# Antibody substitutions at a helix and loop surface of a phage protein

A lone tyrosine, the only aromatic residue of the site, lies between a glycine and an alanine in a short loop of the target, a phage protein. The neighbouring helices present a mixture of charged, small polar and aliphatic side chains. The binder was an antibody Fv.

Target sequence: MKRNRLSEVEKAVLATLKKGCANATTGGEIATITGYAPRLISSAISNLVIRHGVPIIGARVGIRNGYYIAETREELLEGLVSLKNQVKNEQKRLDVLMSIEDVTAYEKTLERG

Starting design: VH: QVQLQQSDAELVKPGASVKISCKASGYDITDHYLHWAKQKPEQGLEWIGYIDPEEDKSKYNEKFKGKATLTADKSSSTAYMQLNSLTSEDSAVYFCKRGIGDHWGQGTTLTVSS VL: DIQMTQSPASLSVSVGETVTITCRASENKGLLLAWYQQKQGKSPQLLVYAANILHDGVPSRFSGSGSGTQYSLKINSLQSEDFGSYYCQHLGEDNHTFGGGTRLEIK

Predicted structure:
């Protein structure tokens, strides 16, 4: 199988996505339209980005996640701010955990709250 | 090979209920929503609703709320549609289909006759 | 709720002709329109989805086009196996509305 060939799920999901942050399509809309399980949709979006280089940006649409295709590099970078911050914060947490040599040391330094 | 096998034709009396099955094989039934459609003789297709077999959640065309009930049994890879309070207007061929319709069941003919 | 108006309702044509079938949506709700072929006594089969993406295995003489409220299915150089009924369907969040169908008959 060729690496650049889209699967049927990837083709269907890509067809639901629009350009521009004002035109985000929610995960629920994608599932309703395509009839694929949300799990397959998430996997397809990941593959479209990682394997095929489609500039899909996740955005919050109220209490739900939405997706759109960036039209310019500037729009792409703006849409990545939240993701960049999330990765940065998780890296900080990982660095602290990796630096722990005595897993009980915190007990000796606990203070009244 | 993906296949959707529907239950046999039904002949029922007005006022009864019927349960039509759609058995999926060749794929994991929880990977796709299953849709149902109605086709009366010499008429077109009418969308009834879909079920998400993983979550056991359904959405219905407003016209069919109260008429149709969609369920799924993951362990048997089978989706079901129950039709209630049958009248002659419910006589039709009923199809299940997967997602955007890349696979369809063979259809189940329902005849409601006194 | 989107109404789908499909035309023509029936069409008599000869093998080798080119046919165009249209669907008009009552609202501009996007690009996810599918086309199906149904032979008499059989289940529908997917031809096109997302208005213009040909389903795997469908002959290249079939093509879909359109956007907004106007969509078309075109069949170039009609073959004898192409006779039957054709339906469009709008795949929306709230409703998956079918067009009324087009019966394509041999002249």
């Amino acid at each position: 199988m060729k690496r650049n060939r889209l699967s049927e799920v990837e083709k269907a999901v890509l067809a639901t996505l629009k350009k521009g942050c004002a035109n985000a399509t929610t995960g629920g809309e994608i599932a309703t339209i395509t009839g694929y399980a949300p799990r397959l949709i998430s996997s397809a979006i990941s593959n479209l980005v990682i394997r095929h280089g489609v500039p899909i940006i996740g955005a919050r649409v109220g209490i739900r996640n939405g997706y759109y295709i960036a039209e310019t590099r500037e729009e792409l970078l703006e849409g990545l701010v939240s993701l960049k911050n999330q990765v940065k914060n998780e890296q900080k947490r990982l660095d602290v955990l990796m630096s722990i040599e005595d897993v009980t040391a915190y007990e000796k330094t606990l203070e009244r709250g | 090979q993906v296949q959707l096998q529907q239950s046999d034709a039904e002949l029922v009396k007005p006022g009864a209920s019927v349960k039509i099955s759609c058995k999926a094989s060749g794929y994991d039934i929880t990977d796709h929503y299953l849709h149902w459609a109605k086709q009366k003789p010499e008429q077109g297709l009418e969308w009834i609703g879909y079920i998400d077999p993983e979550e056991d959640k359904s959405k219905y065309n407003e016209k069919f709320k109260g008429k149709a009930t969609l369920t799924a049994d993951k362990s048997s890879s089978t989706a079901y549609m129950q039709l209630n309070s049958l009248t002659s207007e419910d006589s039709a061929v009923y199809f299940c289909k997967r997602g955007i319709g890349d696979h369809w069941g063979q259809g189940t003919t329902l005849t409601v006759s006194s | 709720d989107i109404q789908m108006t499909q035309s023509p309702a029936s069409l008599s044509v000869s093998v080798g002709e080119t046919v165009t079938i249209t669907c008009r949506a009552s609202e501009n709700k996007g690009l996810l329109l599918a086309w199906y072929q149904q032979k008499q006594g059989k289940s529908p089969q997917l031809l096109v989805y997302a208005a213009n993406i040909l389903h795997d295995g469908v002959p290249s003489r079939f093509s879909g086009s359109g956007s907004g409220t106007q969509y078309s299915l075109k069949i170039n150089s009609l073959q004898s196996e192409d006779f039957g009924s054709y339906y469009c369907q709008h795949l929306g969040e709230d409703n998956h509305t079918f067009g009324g169908g087009t019966r394509l008959e041999i002249k």

All structures and changes in binding were computed, and none was checked by experiment. Heavy- and light-chain residues carry the prefixes H: and L: and are numbered sequentially along each chain; unprefixed residues belong to the target. Each variant was made from, and compared with, the working design, the best obtained up to that point.

## H:Y33N/L:E93D

Predicted affinity fell sharply with H:Y33N/L:E93D, and the starting design was kept. In CDR-H1, H:Tyr33 had rested against Ala31 and Gly35 and formed a backbone hydrogen bond with Gly35. In CDR-L3, L:Glu93 had lain against the like-charged Glu29. The variant gave up an aromatic ring while retaining that negative charge, but it could not be placed reliably on the target, so its contacts are unknown.

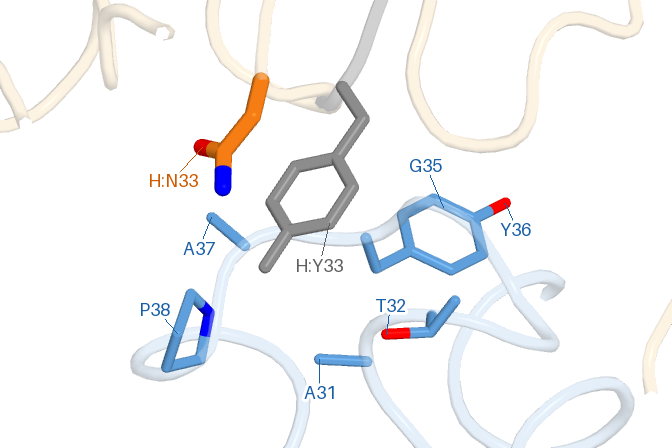
H:Y33N near Ala31, Gly35 and Tyr36, with the old side chain in gray, the new one in orange and target residues in blue. Here and below, any dashes link polar atoms that lie close in one sampled model; the text goes by what most predictions agree on, which may be fewer bonds.

## L:E93V

L:E93V produced a large rise in predicted affinity and became the working design. Valine kept the contact with Glu29 and added one with Ile33. The gain probably came from removing repulsion between carboxylates and offering a nonpolar partner to the isoleucine.

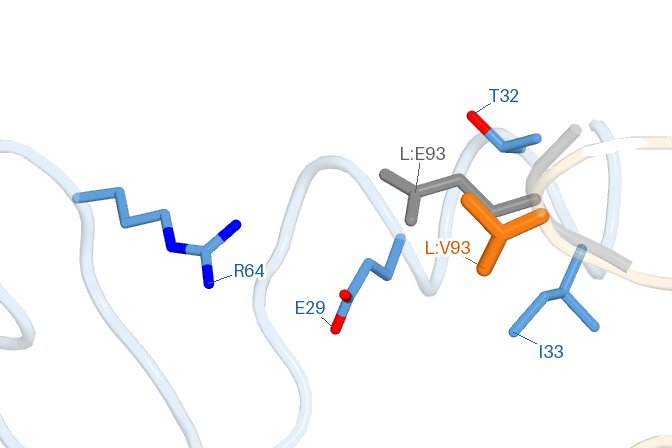
L:E93V beside Glu29, Thr32 and Ile33.

## H:D31Y/H:H32Y

With H:D31Y/H:H32Y, predicted affinity rose, and both CDR-H1 substitutions were carried forward. H:Tyr31 traded the aspartate's salt bridge to Arg39 for packing against that arginine, preserving the Leu40 contact and the backbone hydrogen bond to Ala37. H:Tyr32 touched Leu40 as well as the histidine's partner, Tyr36.

Elsewhere, H:Ile100 gained a backbone hydrogen bond to Thr34, and L:His55 settled against Glu8, replacing L:Tyr49 as a hydrogen-bond partner. Broader nonpolar coverage may have outweighed the lost salt bridge, although neither tyrosine can be credited separately.

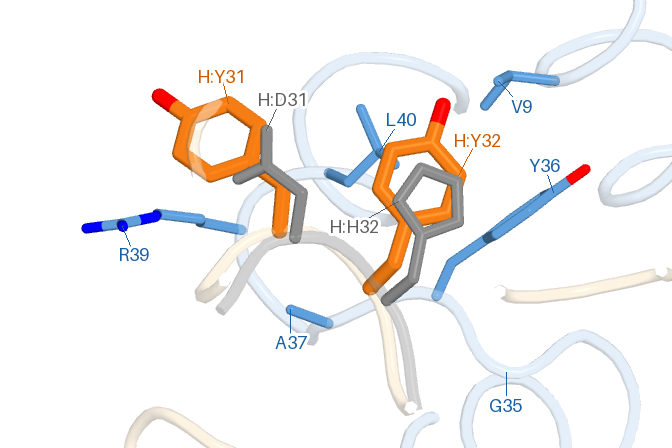
H:D31Y/H:H32Y with Tyr36, Ala37, Arg39 and Leu40.

## H:Y33F/H:I100T

The variant H:Y33F/H:I100T was rejected after a steep fall in predicted affinity. H:Phe33 reproduced the tyrosine's contacts. In CDR-H3, H:Thr100 still packed and hydrogen-bonded with Thr34 but lost the isoleucine's contact with Tyr36, while L:Leu91 parted from Ile33. The smaller, more polar threonine was thus the likelier cause.

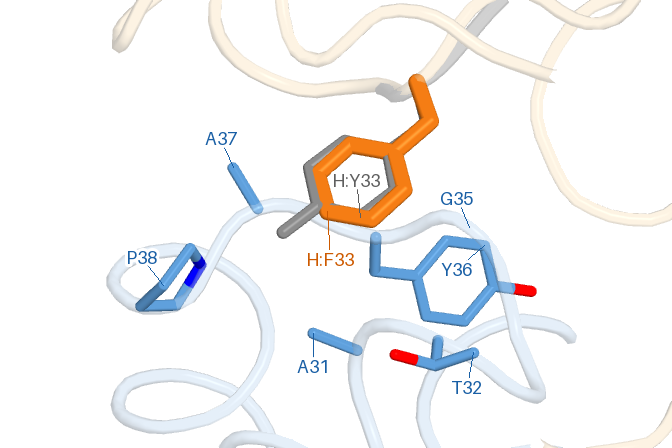
H:Y33F next to Ala31, Gly35 and Tyr36.

## L:D56K/L:V93L

L:D56K/L:V93L lowered predicted affinity greatly and was discarded. In CDR-L2, L:Asp56 had formed a salt bridge with Arg5 and packed against Glu8 despite their shared charge. Lysine kept only the backbone hydrogen bond to Glu8. L:Leu93 added Thr32 to the valine's partners, Glu29 and Ile33. Losing the salt bridge may have cost more than relieving the repulsion gained, or leucine may have fitted poorly.

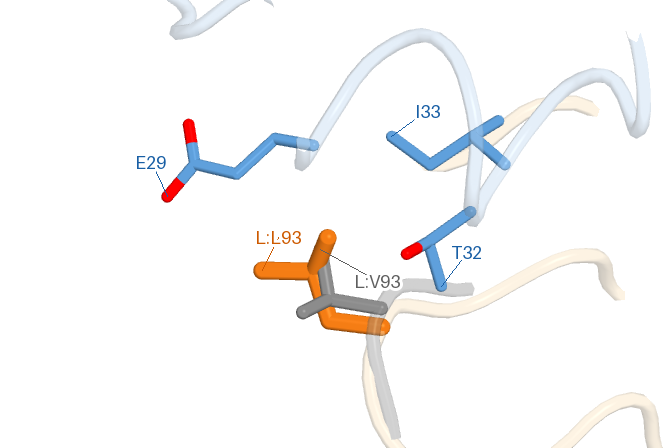
L:V93L against Glu29, Thr32 and Ile33.

## H:I100L/L:L54I

Predicted affinity was essentially unchanged by H:I100L/L:L54I, and the working design stood. H:Leu100 preserved the backbone bond to Thr34 and the packing on Thr34 and Tyr36, while L:54 in CDR-L2 only grazed Glu8 with either isomer. L:Leu91 again left Ile33, suggesting that this loss alone need not be costly.

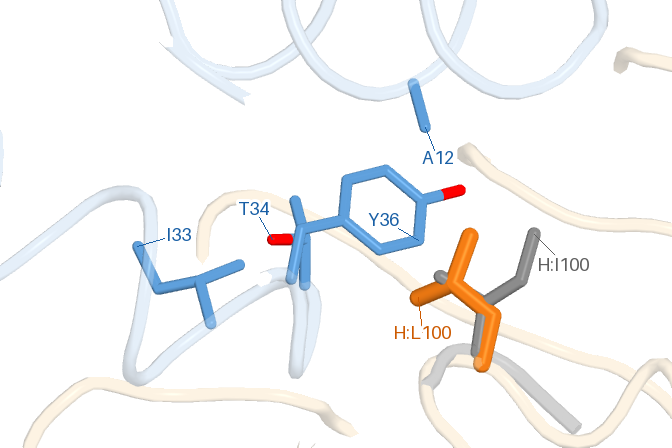
H:I100L among Ile33, Thr34 and Tyr36.

## H:Y32F/L:L91I

A large fall in predicted affinity followed H:Y32F/L:L91I, which was not retained. H:Tyr32 had covered Tyr36 and Leu40, and L:Leu91 of CDR-L3 had contacted Ile33. No dependable complex emerged, so the missing hydroxyl and the new branch point near the backbone remained equally plausible causes.

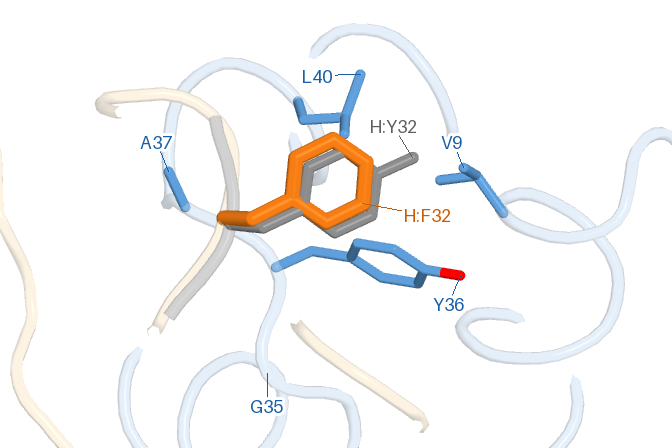
H:Y32F close to Tyr36 and Leu40.

## H:D28N

H:D28N alone caused predicted affinity to fall steeply and was set aside. The variant had no well-defined binding position. Because H:Asp28 in CDR-H1 had made no persistent target contact, the contacts did not explain the result. Its charge may have attracted the nearby Arg39 or helped to shape the loop.

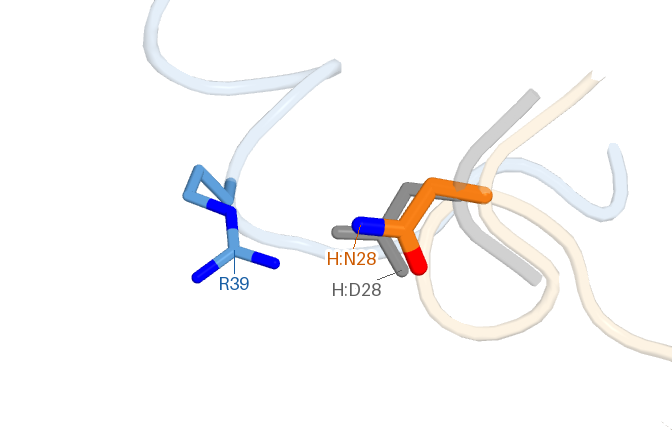
H:D28N and Arg39.

## H:G99K/L:L91V

For H:G99K/L:L91V, predicted affinity fell far below that of the working design, which was kept. H:Gly99 in CDR-H3 had lightly brushed Thr34, Gly35 and Tyr36, where a long, charged lysine may have found no room. Valine also shortened the L:91 side chain facing Ile33. The modelled complex was too uncertain to test either explanation.

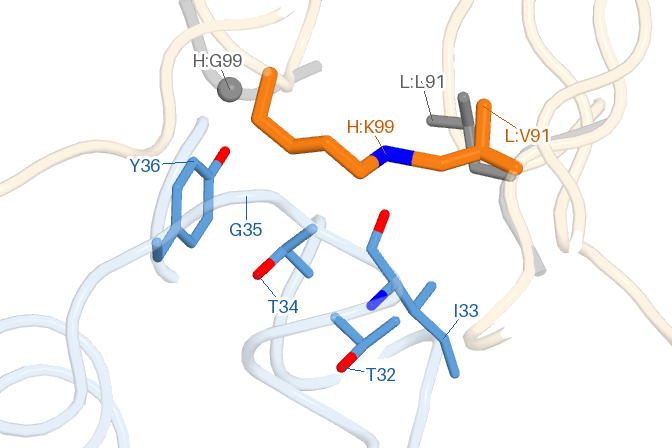
H:G99K/L:L91V laid onto the earlier design's pose, near Ile33, Thr34, Gly35 and Tyr36.

## H:Y31F/L:H55Y

H:Y31F/L:H55Y brought a pronounced fall in predicted affinity and was dropped. H:Phe31 maintained the contacts with Ala37, Arg39 and Leu40. In CDR-L2, L:Tyr55 still touched Glu8 but lacked the histidine's hydrogen bond, and L:Asp56 no longer packed there. This pointed to a disturbed fit around Glu8, without excluding a role for the H:Tyr31 hydroxyl.

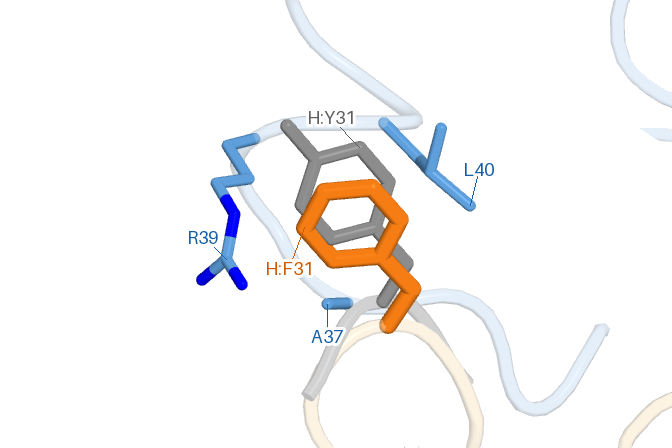
H:Y31F alongside Ala37, Arg39 and Leu40.

## L:L32V/L:Y49P

Predicted affinity dropped markedly with L:L32V/L:Y49P, and neither substitution was kept. L:Leu32 in CDR-L1 had spanned Ala15, Thr16 and Ile33, while the framework residue L:Tyr49 had covered Glu8, Lys11 and Ala12. No credible binding arrangement was obtained. Both replacements offered less surface to the target's helices, and proline may also have distorted the framework strand.

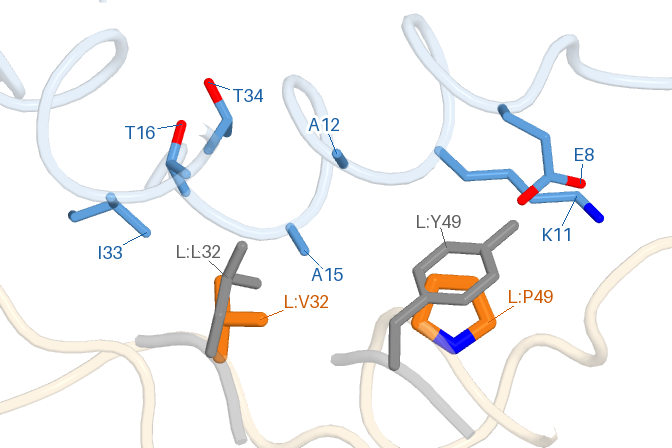
L:L32V/L:Y49P facing Glu8, Lys11, Ala12, Ala15, Thr16 and Ile33.

## H:Y33F/H:G99A

H:Y33F/H:G99A raised predicted affinity and became the working design. H:Phe33 again preserved the contacts with Ala31 and Gly35, while H:Ala99 turned the glycine's glancing approach into packing against Gly35 and Tyr36. A methyl group plausibly filled a space too small for lysine, though it was never tested alone. The result also strengthened the suspicion that H:I100T had caused the earlier fall alongside H:Y33F.

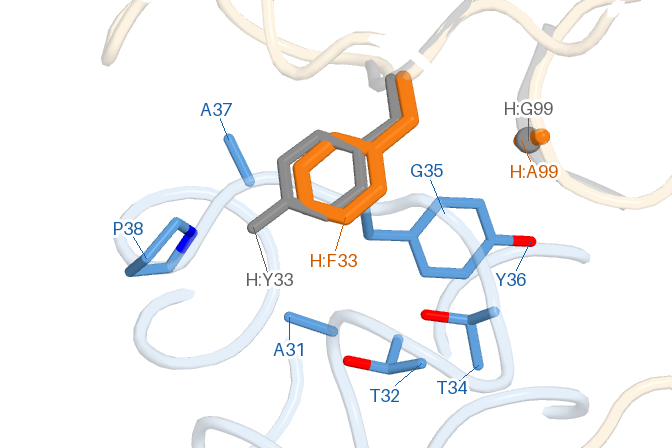
H:Y33F/H:G99A around Ala31, Gly35 and Tyr36.

## H:Y32F/H:F33G

With H:Y32F/H:F33G, predicted affinity fell substantially, so the working design remained. H:Phe32 still met Tyr36 and Leu40. H:Gly33 kept the backbone hydrogen bond but lost the packing on Ala31 and Gly35. The missing ring was the more evident defect, although both variants containing H:Y32F had now fared poorly.

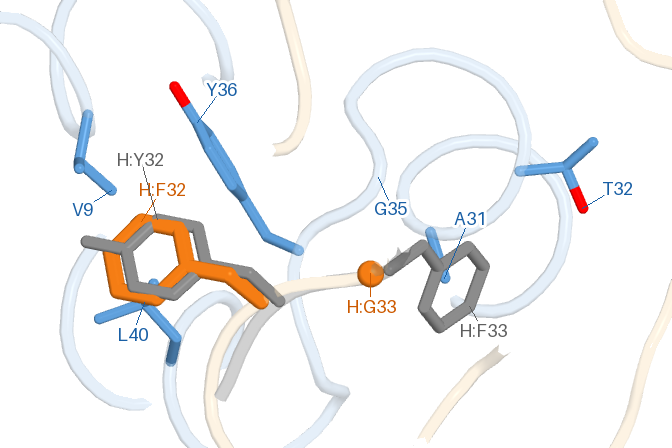
H:Y32F/H:F33G with Ala31, Gly35, Tyr36 and Leu40.

## L:L91M

L:L91M left predicted affinity about level and was not adopted. Methionine only skimmed Ile33, against which leucine had packed. Close contact from this position therefore appeared dispensable, at least with a flexible side chain of similar size.

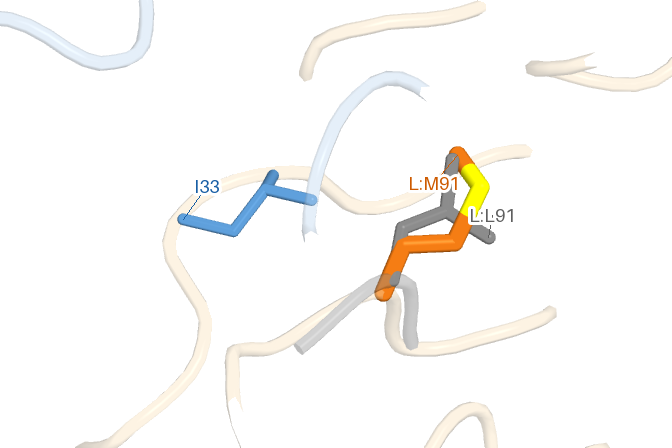
L:L91M beside Ile33.

## H:T30G/L:I53F

Little changed in predicted affinity with H:T30G/L:I53F, and the working design was retained. In CDR-H1, glycine gave up the threonine's hydrogen bond to Arg39 and made only faint contact with Ala37. In CDR-L2, L:Phe53 lay against Lys11 as isoleucine had, while L:Tyr49 lost Ala12. Either these differences were minor or their effects cancelled.

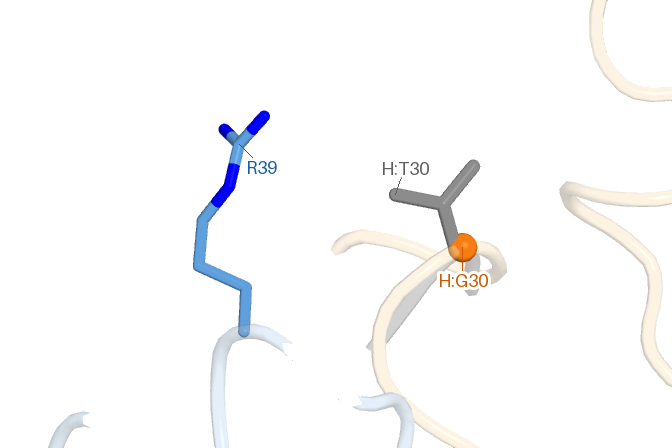
H:T30G near Arg39.

## H:F33V/L:Y49L

H:F33V/L:Y49L was discarded, its predicted affinity having fallen heavily. H:Val33 held the packing and backbone bond with Gly35 but no longer reached Ala31. L:Leu49 kept Ala12 and lost Glu8 and Lys11. The hydrogen bond from H:Tyr50 to Thr32 and the contact between L:Leu91 and Ile33 also disappeared. Smaller aliphatic groups apparently could not cover the same surface as the rings, though their separate costs were unresolved.

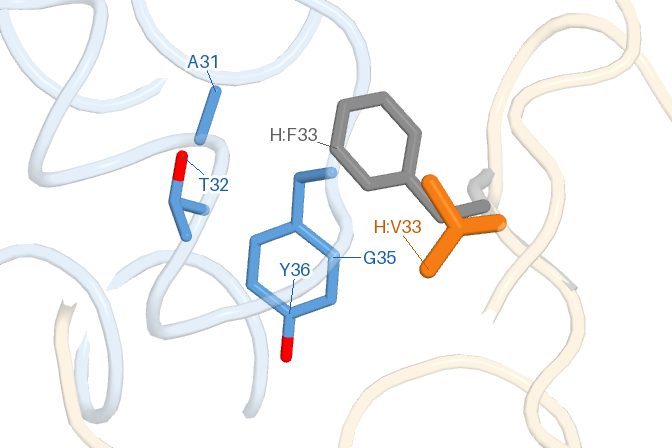
H:F33V opposite Ala31, Thr32 and Gly35.

## H:F33D/L:G92I

Predicted affinity fell sharply for H:F33D/L:G92I, which was also rejected and could not be positioned with confidence. Aspartate introduced charge where the ring had covered Ala31 and Gly35. In CDR-L3, isoleucine added bulk where L:Gly92 had just reached Thr32 and Ile33. A buried carboxylate, crowding, or both could have been responsible.

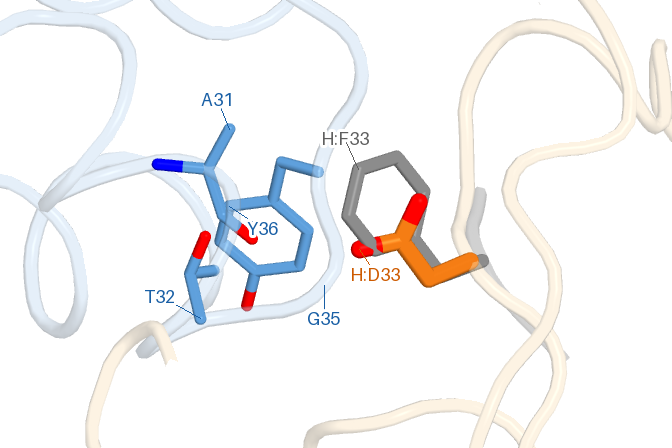
H:F33D laid onto the earlier design's pose, next to Ala31, Thr32 and Gly35.

## The final design and the preferences of the site

The best design combined H:D31Y/H:H32Y/H:Y33F/H:G99A/L:E93V. Its predicted affinity was far above that of the starting design, and its interface was modelled with confidence.

Final design: VH: QVQLQQSDAELVKPGASVKISCKASGYDITYYFLHWAKQKPEQGLEWIGYIDPEEDKSKYNEKFKGKATLTADKSSSTAYMQLNSLTSEDSAVYFCKRAIGDHWGQGTTLTVSS VL: DIQMTQSPASLSVSVGETVTITCRASENKGLLLAWYQQKQGKSPQLLVYAANILHDGVPSRFSGSGSGTQYSLKINSLQSEDFGSYYCQHLGVDNHTFGGGTRLEIK

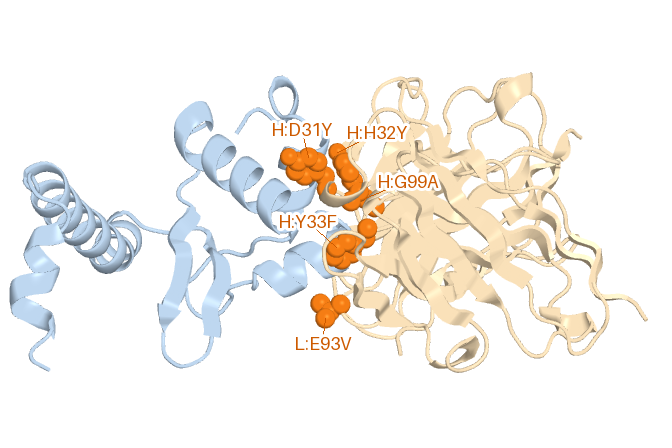
The whole final complex, with the target in pale blue, the binder in pale orange and side chains that differ from the start as orange spheres.

Around the target's tyrosine loop, the predictions favored aromatic coverage: tyrosines at H:31 and H:32 over Tyr36, Arg39 and Leu40, and a ring at H:33 over Ala31 and Gly35. Backbone hydrogen bonds to Thr34, Gly35 and Ala37 accompanied this packing. Alanine suited H:99, and isoleucine or leucine suited H:100. Aspartate was preferred to asparagine at H:28, and it formed a salt bridge with Arg39 in the final model.

Along the helices, the predictions favored valine at L:93 against Glu29 and Ile33. The best design also retained L:Leu32 and L:Tyr49 for packing, L:His55 and L:Asp56 at Glu8, and hydrogen bonds from H:Tyr50 and L:His96 to Thr32.

The clearest things to avoid, according to the predictions, were an acidic residue at L:93 and neutralizing H:Asp28. Paired substitutions argued more tentatively against nonaromatic residues at H:33 or L:49, threonine at H:100, lysine at L:56, and bulky side chains at H:99 or L:92.